Interviewer: The target is an XRE family transcriptional regulator from the Bacteroidota/Chlorobiota group: MSKSVVKSEIELFAINKAKKLREEANLSQSELAFKLGVSNGFIGQVESIKFPSKYNLDHIDKLALIFNCSPKEFLPELPINKNSEEFLL

The starting nanobody is: EVQLVESGGGLVQPGGSLRLSCAASGFNFDYSLMSWVRQAPGKGLEWVATILFDNDNTDYVDSVKGRFTISRDNAKKSLYLQMNSLRAEDTAVYYCAKLLGLNAEIESRGQGTLVTVSS

Computed backbone of the complex, before any changes:
Amino acid sequence: MSKSVVKSEIELFAINKAKKLREEANLSQSELAFKLGVSNGFIGQVESIKFPSKYNLDHIDKLALIFNCSPKEFLPELPINKNSEEFLL
Amino acid sequence: EVQLVESGGGLVQPGGSLRLSCAASGFNFDYSLMSWVRQAPGKGLEWVATILFDNDNTDYVDSVKGRFTISRDNAKKSLYLQMNSLRAEDTAVYYCAKLLGLNAEIESRGQGTLVTVSS
Repeated sequence: MSKSVVKSEIELFAINKAKKLREEANLSQSELAFKLGVSNGFIGQVESIKFPSKYNLDHIDKLALIFNCSPKEFLPELPINKNSEEFLL
Repeated sequence: EVQLVESGGGLVQPGGSLRLSCAASGFNFDYSLMSWVRQAPGKGLEWVATILFDNDNTDYVDSVKGRFTISRDNAKKSLYLQMNSLRAEDTAVYYCAKLLGLNAEIESRGQGTLVTVSS
């Protein structure tokens, strides 16, 4: 039985955006980890299916600084969860 | 609307190979957790393989490791399963699935494509 993936879609959106920006800037995972002030392996874990690691809001703010963009770039324009029956759709 | 369309199934002898394809539309494929699941006759759904982001970020059920390769082409919004060294126990309907990231539950799947491995 494989490990469960514990990253939500909103978390994956942010991770994908940071991954694309990192690749566009030609940064290795270790180089981004250094700039973010996290352990050498953290970015690799965040980007991996095998680990539950994800960015918190403080990470998002600092990623926006590193990549010179708005923190809003790491969130979708609209809510991802379109089936929100609990919220009186 | 999420649409997933599988193809590439067929009849093959033990030891043979098949490549399954899945055309995806109606969602943001690039960051979606995509999977192949299968259902053998009279059995429940079995998870086979999952892929996230790119082709280096994959996981497999033990029984297919070394024989099956999941891959994706984000530009074409397509998911693939290369199946080598096929065995009779691989006989099943194979489904392309979009998973819910938090719980790994199936959000959507296609109609399936039948793979029959028999001598």

How does it sit?

Designer: All structures and binding effects here are computed, not measured. Numbering runs sequentially along each chain. The binder's Tyr31 and Phe53 lie against a target helix around Asn16, while its Leu33, Thr50, Leu52 and Asn57 surround target Ile49. Binder Asp30, Asp54, Asp59 and Lys98 form salt bridges with target Lys20, Lys19, Lys50 and Glu9, respectively. The best design so far serves as the template for each variant.

Interviewer: Is p.Asn57Tyr favourable or unfavourable for binding?

Designer: Strongly unfavourable, by prediction. In CDR2, Asn57 hydrogen-bonds to the backbone of target Glu47 and Ile49. The variant cannot be placed reliably, perhaps because a ring cannot fit where the small amide does.

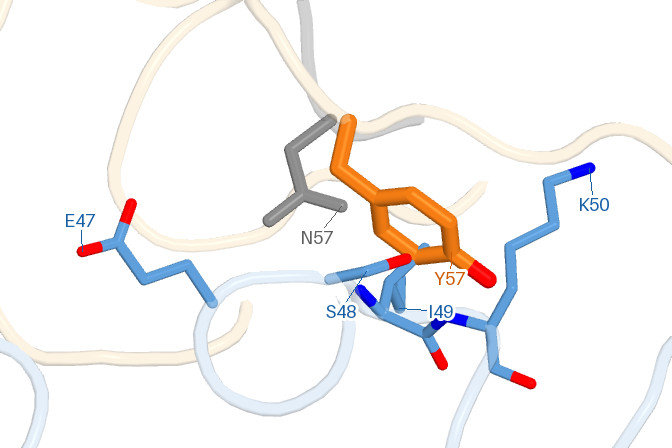
p.Asn57Tyr on the template's pose, old side chain gray and new orange, with target Glu47 to Lys50 blue. In every panel, a dashed line is a polar contact in that particular model; the text goes by what most predictions agree on, which may be fewer bonds.

Interviewer: Is binding lost with p.Phe53Tyr+p.Asn57Phe+p.Thr58Val?

Designer: Yes, predicted binding declines sharply, and no dependable pose emerges. Asn57 again gives way to a ring, though its CDR2 neighbours may contribute, including the hydroxyl added where Phe53 meets the target helix.

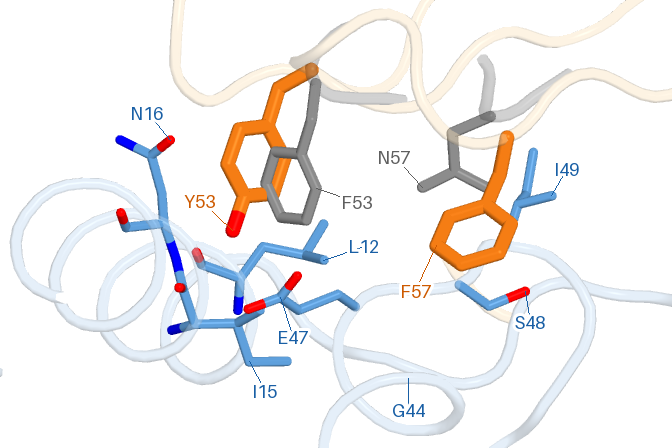
p.Phe53Tyr+p.Asn57Phe on the template's pose, near target Ile15, Asn16 and Ile49.

Interviewer: I'm considering ordering p.Tyr31Leu+p.Thr58Gln+p.Gly101Trp+p.Asn103Pro. Does it bind better or worse than the template?

Designer: Much worse, in the prediction, and its placement is uncertain. CDR1 loses the ring lying on target Leu12, Phe13 and Asn16, while tryptophan and proline may crowd and stiffen CDR3. These effects can't be separated.

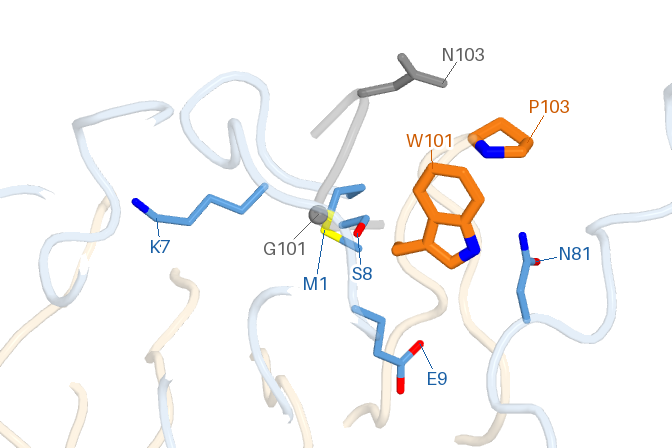
p.Gly101Trp+p.Asn103Pro near target Lys7, Ser8 and Glu9.

Interviewer: What happens to affinity with p.Asn103Gln+p.Ala104Asn+p.Glu105Lys?

Designer: Predicted affinity rises, and this becomes the template. This CDR3 stretch previously only grazed target Val5. Now the pose shifts, and Asn104 hydrogen-bonds to target Phe87's backbone and rests against target Phe87 and Leu89. Gln103 and Lys105 make only glancing contact, and Asp30 loses its salt bridge. Engaging the target's terminal strand plausibly helps, but no single change can be credited.

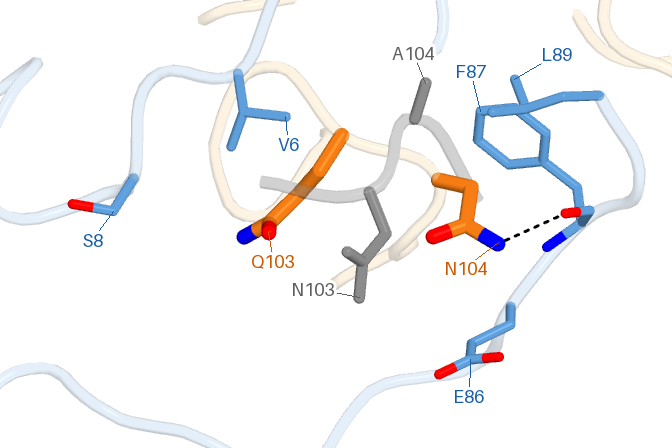
p.Asn103Gln+p.Ala104Asn near target Val6, Phe87 and Leu89.

Interviewer: Is p.Asp30Ser+p.Tyr31Asp+p.Leu33Ala+p.Thr58Ile favourable or unfavourable?

Designer: Favourable, as modelled, so all four carry forward. Where Tyr31 leaned on target Asn16 and Lys20, Asp31 hydrogen-bonds to the first and pairs its charge with the second. Ser30 and Ala33 make no lasting contact, and Ile58 stays peripheral. The salt bridges of binder Asp54, Asp59 and Lys98 also return, so the benefit may be shared.

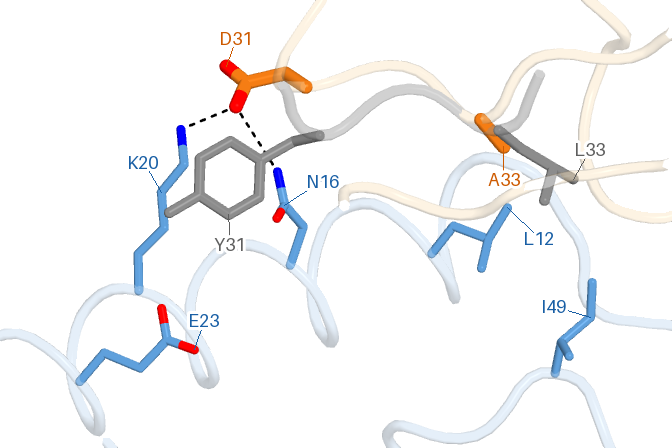
p.Tyr31Asp+p.Leu33Ala near target Leu12, Asn16 and Lys20.

Interviewer: Is binding lost with p.Asn104Arg?

Designer: No, predicted binding is about the same. Arginine trades asparagine's bonds to target Phe87 for bonds to the backbone of target Met1, Leu88 and Leu89. One grip seems to replace another, and the template keeps Asn104.

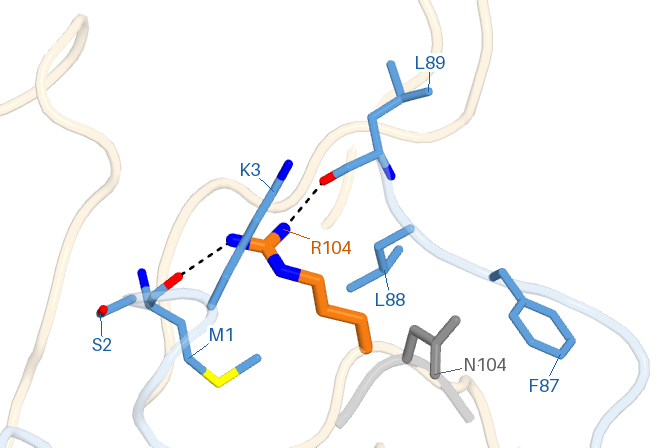
p.Asn104Arg near target Met1, Lys3, Leu88 and Leu89.

Interviewer: Would p.Asp59Ser+p.Ile106Phe+p.Glu107Tyr bind better or worse?

Designer: Worse; predicted binding drops steeply. Asp59 and Glu107 give up salt bridges to target Lys50 and Lys82, and position 106 loses its backbone pairing with target Glu85. The pose shifts, putting Phe106 against target Ser4 and Val5, apparently a poor exchange.

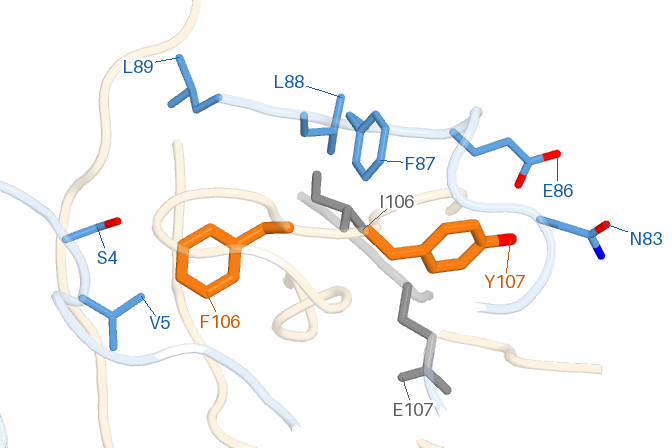
p.Ile106Phe+p.Glu107Tyr near target Ser4, Val5 and Leu88.

Interviewer: What does p.Leu99Ile do to affinity?

Designer: Computed affinity rises, making this the template. In CDR3, Leu99 rested on target Met1, whereas isoleucine only brushes target Glu9 and Phe87. The benefit looks indirect: framework Leu45 and Trp47 gain backbone bonds with target Leu88, and binder Val37 meets target Phe87, although Lys98 loses its bridge to target Glu9.

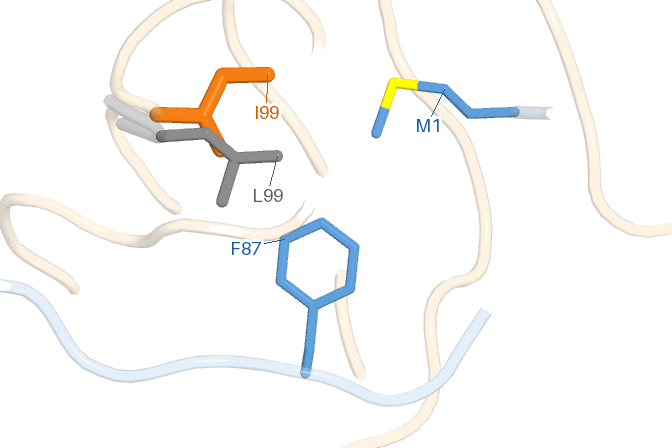
p.Leu99Ile near target Met1 and Phe87.

Interviewer: Is p.Asp31Tyr favourable or unfavourable?

Designer: Markedly unfavourable, in the prediction. Restoring tyrosine keeps contact with target Asn16 and Lys20 but forfeits the salt bridge. This isolates position 31 and suggests that, in this template, matching the lysine's charge matters more than covering it with a ring.

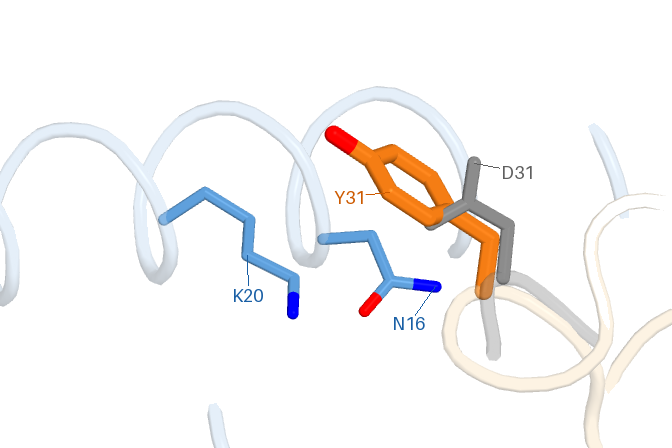
p.Asp31Tyr beside target Asn16 and Lys20.

Interviewer: Is binding lost with p.Asp31Glu+p.Phe53Leu+p.Asp59Leu+p.Leu100His?

Designer: Yes, modelled binding declines greatly, with no trustworthy pose. Position 31 stays acidic, but Phe53's ring and Asp59's charge go, and a polar ring replaces Leu100, which lies against target Glu9 and Lys82. Any of the four could matter.

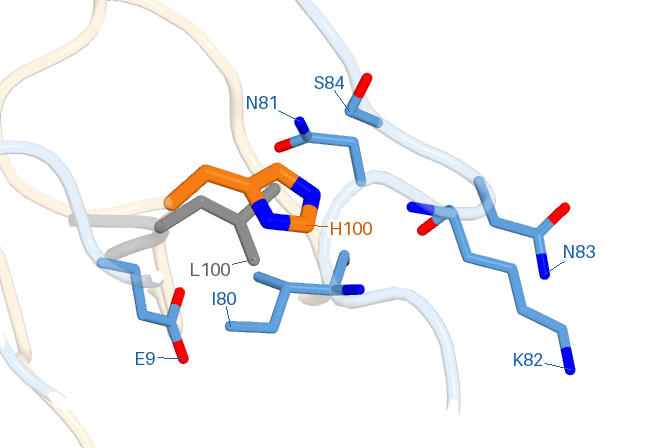
p.Leu100His near target Glu9 and Lys82.

Interviewer: If I order p.Glu107Arg, should I expect better or worse binding?

Designer: Expect far worse. In CDR3, Glu107 pairs with target Lys82. Arginine instead bridges to target Glu9 and bonds to target Ile80's backbone, while framework contacts with target Phe87 and Leu88 disappear. The new bonds seemingly cannot repay those losses.

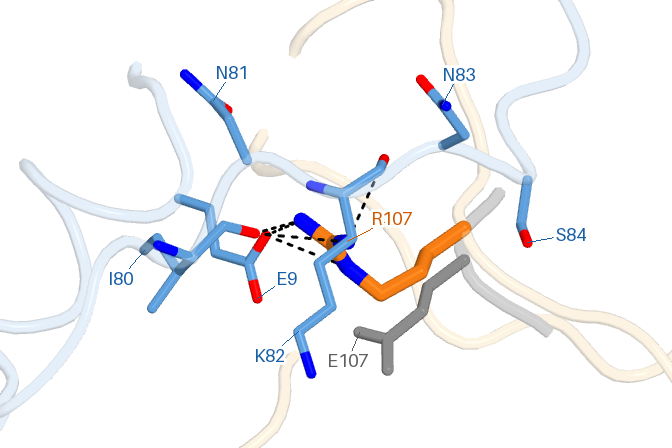
p.Glu107Arg near target Glu9, Ile80 and Lys82.

Interviewer: What happens to affinity with p.Lys98Arg?

Designer: Predicted affinity falls sharply. Either side chain puts a positive CDR3 charge near target Lys82, so the contacts don't explain the drop.

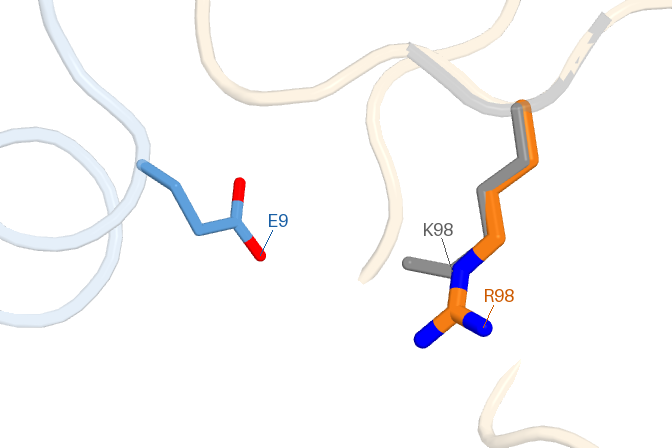
p.Lys98Arg with target Glu9.

Interviewer: Is p.Thr50Ile+p.Ile58Phe+p.Gln103Trp+p.Asn104Glu favourable or unfavourable?

Designer: Heavily unfavourable, as computed. The two CDR2 positions keep their contacts, but Trp103 settles on target Lys3, and Glu104 touches target Val6 instead of Phe87. The framework's backbone bonds to target Leu88 also go. Releasing that strand is a plausible cause, though no change is isolated.

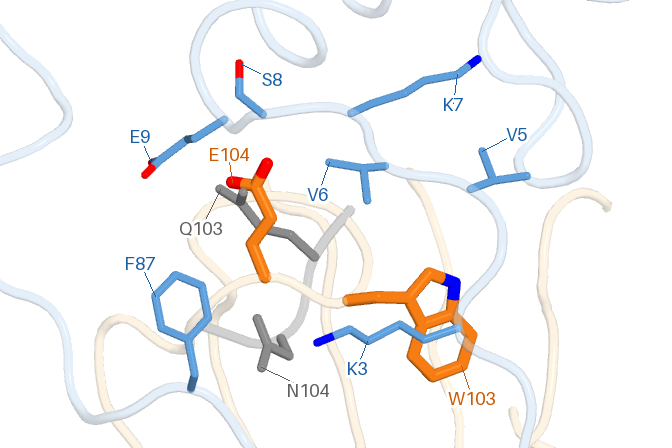
p.Gln103Trp+p.Asn104Glu near target Lys3, Val6 and Phe87.

Interviewer: Is binding lost with p.Thr50Phe?

Designer: Yes, predicted binding declines steeply. Both side chains touch target Ile49, but binder Leu45 and Trp47 lose contacts with the target strand, and Asp59 loses its salt bridge. The larger ring may push its neighbours out of position.

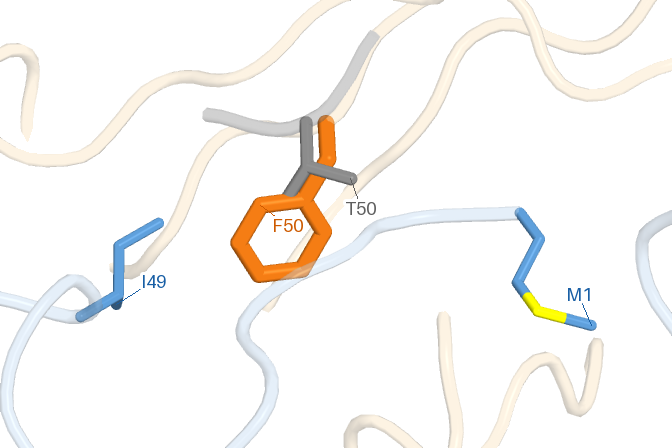
p.Thr50Phe near target Met1 and Ile49.

Interviewer: Would p.Phe53Asn bind better or worse than the template?

Designer: Much worse, by prediction. Phenylalanine covers target Leu12 and Asn16, whereas the small, polar asparagine hardly reaches the helix. Binder Leu52 also leaves target Leu12, suggesting this patch needs a broad nonpolar partner.

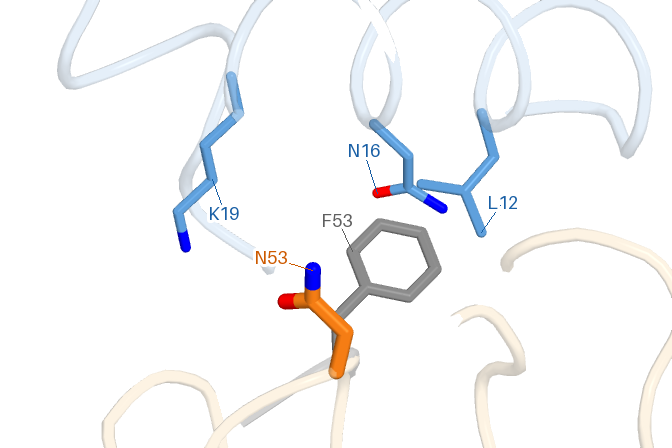
p.Phe53Asn near target Leu12, Asn16 and Lys19.

Interviewer: How does affinity respond to p.Asp31Tyr+p.Gly101Phe+p.Gln103Asn?

Designer: Modelled affinity falls a long way, and the pose is unresolved. Tyrosine at 31 is already costly alone. Gly101's backbone bonds to target Glu9, and a ring there may obstruct so close an approach.

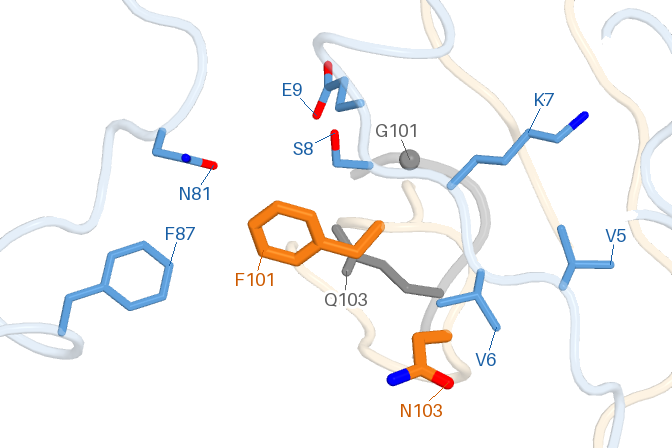
p.Gly101Phe+p.Gln103Asn near target Lys7, Glu9 and Phe87.

Interviewer: Is p.Asp54Leu+p.Leu100Asp+p.Gln103His+p.Lys105Ser favourable or unfavourable?

Designer: Very unfavourable in the prediction, with no reliable placement. Target Lys19 loses its acidic partner, Asp54, and aspartate at binder position 100 could repel target Glu9. Positions 103 and 105 touch only lightly in the template, but can't be ruled out.

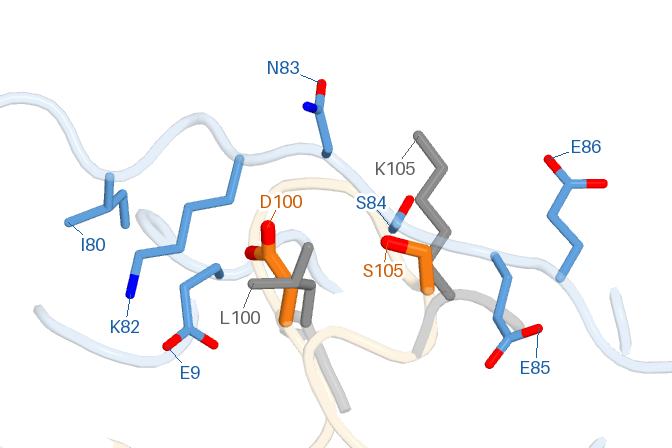
p.Leu100Asp+p.Lys105Ser on the template's pose, near target Glu9, Lys82 and Glu85.

Interviewer: Which design is best overall?

Designer: The one carrying p.Asp30Ser+p.Tyr31Asp+p.Leu33Ala+p.Thr58Ile+p.Leu99Ile+p.Asn103Gln+p.Ala104Asn+p.Glu105Lys. It has a confidently modelled interface and is predicted to bind far better than the start.

Its sequence is: EVQLVESGGGLVQPGGSLRLSCAASGFNFSDSAMSWVRQAPGKGLEWVATILFDNDNIDYVDSVKGRFTISRDNAKKSLYLQMNSLRAEDTAVYYCAKILGLQNKIESRGQGTLVTVSS

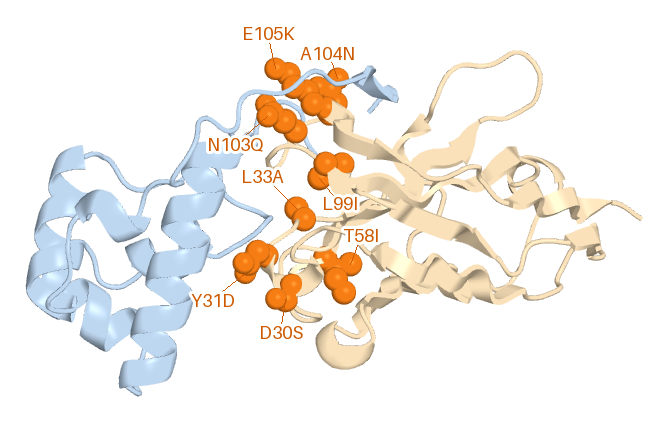
The final complex, target pale blue and binder pale orange, with side chains that differ from the start as orange spheres.

Interviewer: What does this target want from a binder?

Designer: The predictions favour acids at binder positions 31, 54, 59 and 107, facing target Lys20, Lys19, Lys50 and Lys82, with single changes supporting 31 and 107. They favour nonpolar Leu52 and Phe53 over target Leu12, and compact Thr50 and Asn57 beside target Ile49. They also favour holding the target's Glu85 to Leu88 strand through backbone bonds from binder Leu45, Trp47, Asn104 and Ile106, apparently helped by isoleucine at 99. Arginine is tolerated at 104.

In the binder, they argue against aromatic rings at 50 or 57, a return to tyrosine at 31, asparagine at 53, and arginine at 98 or 107. Bulk at Gly101 also looks risky, though it appears only alongside other changes.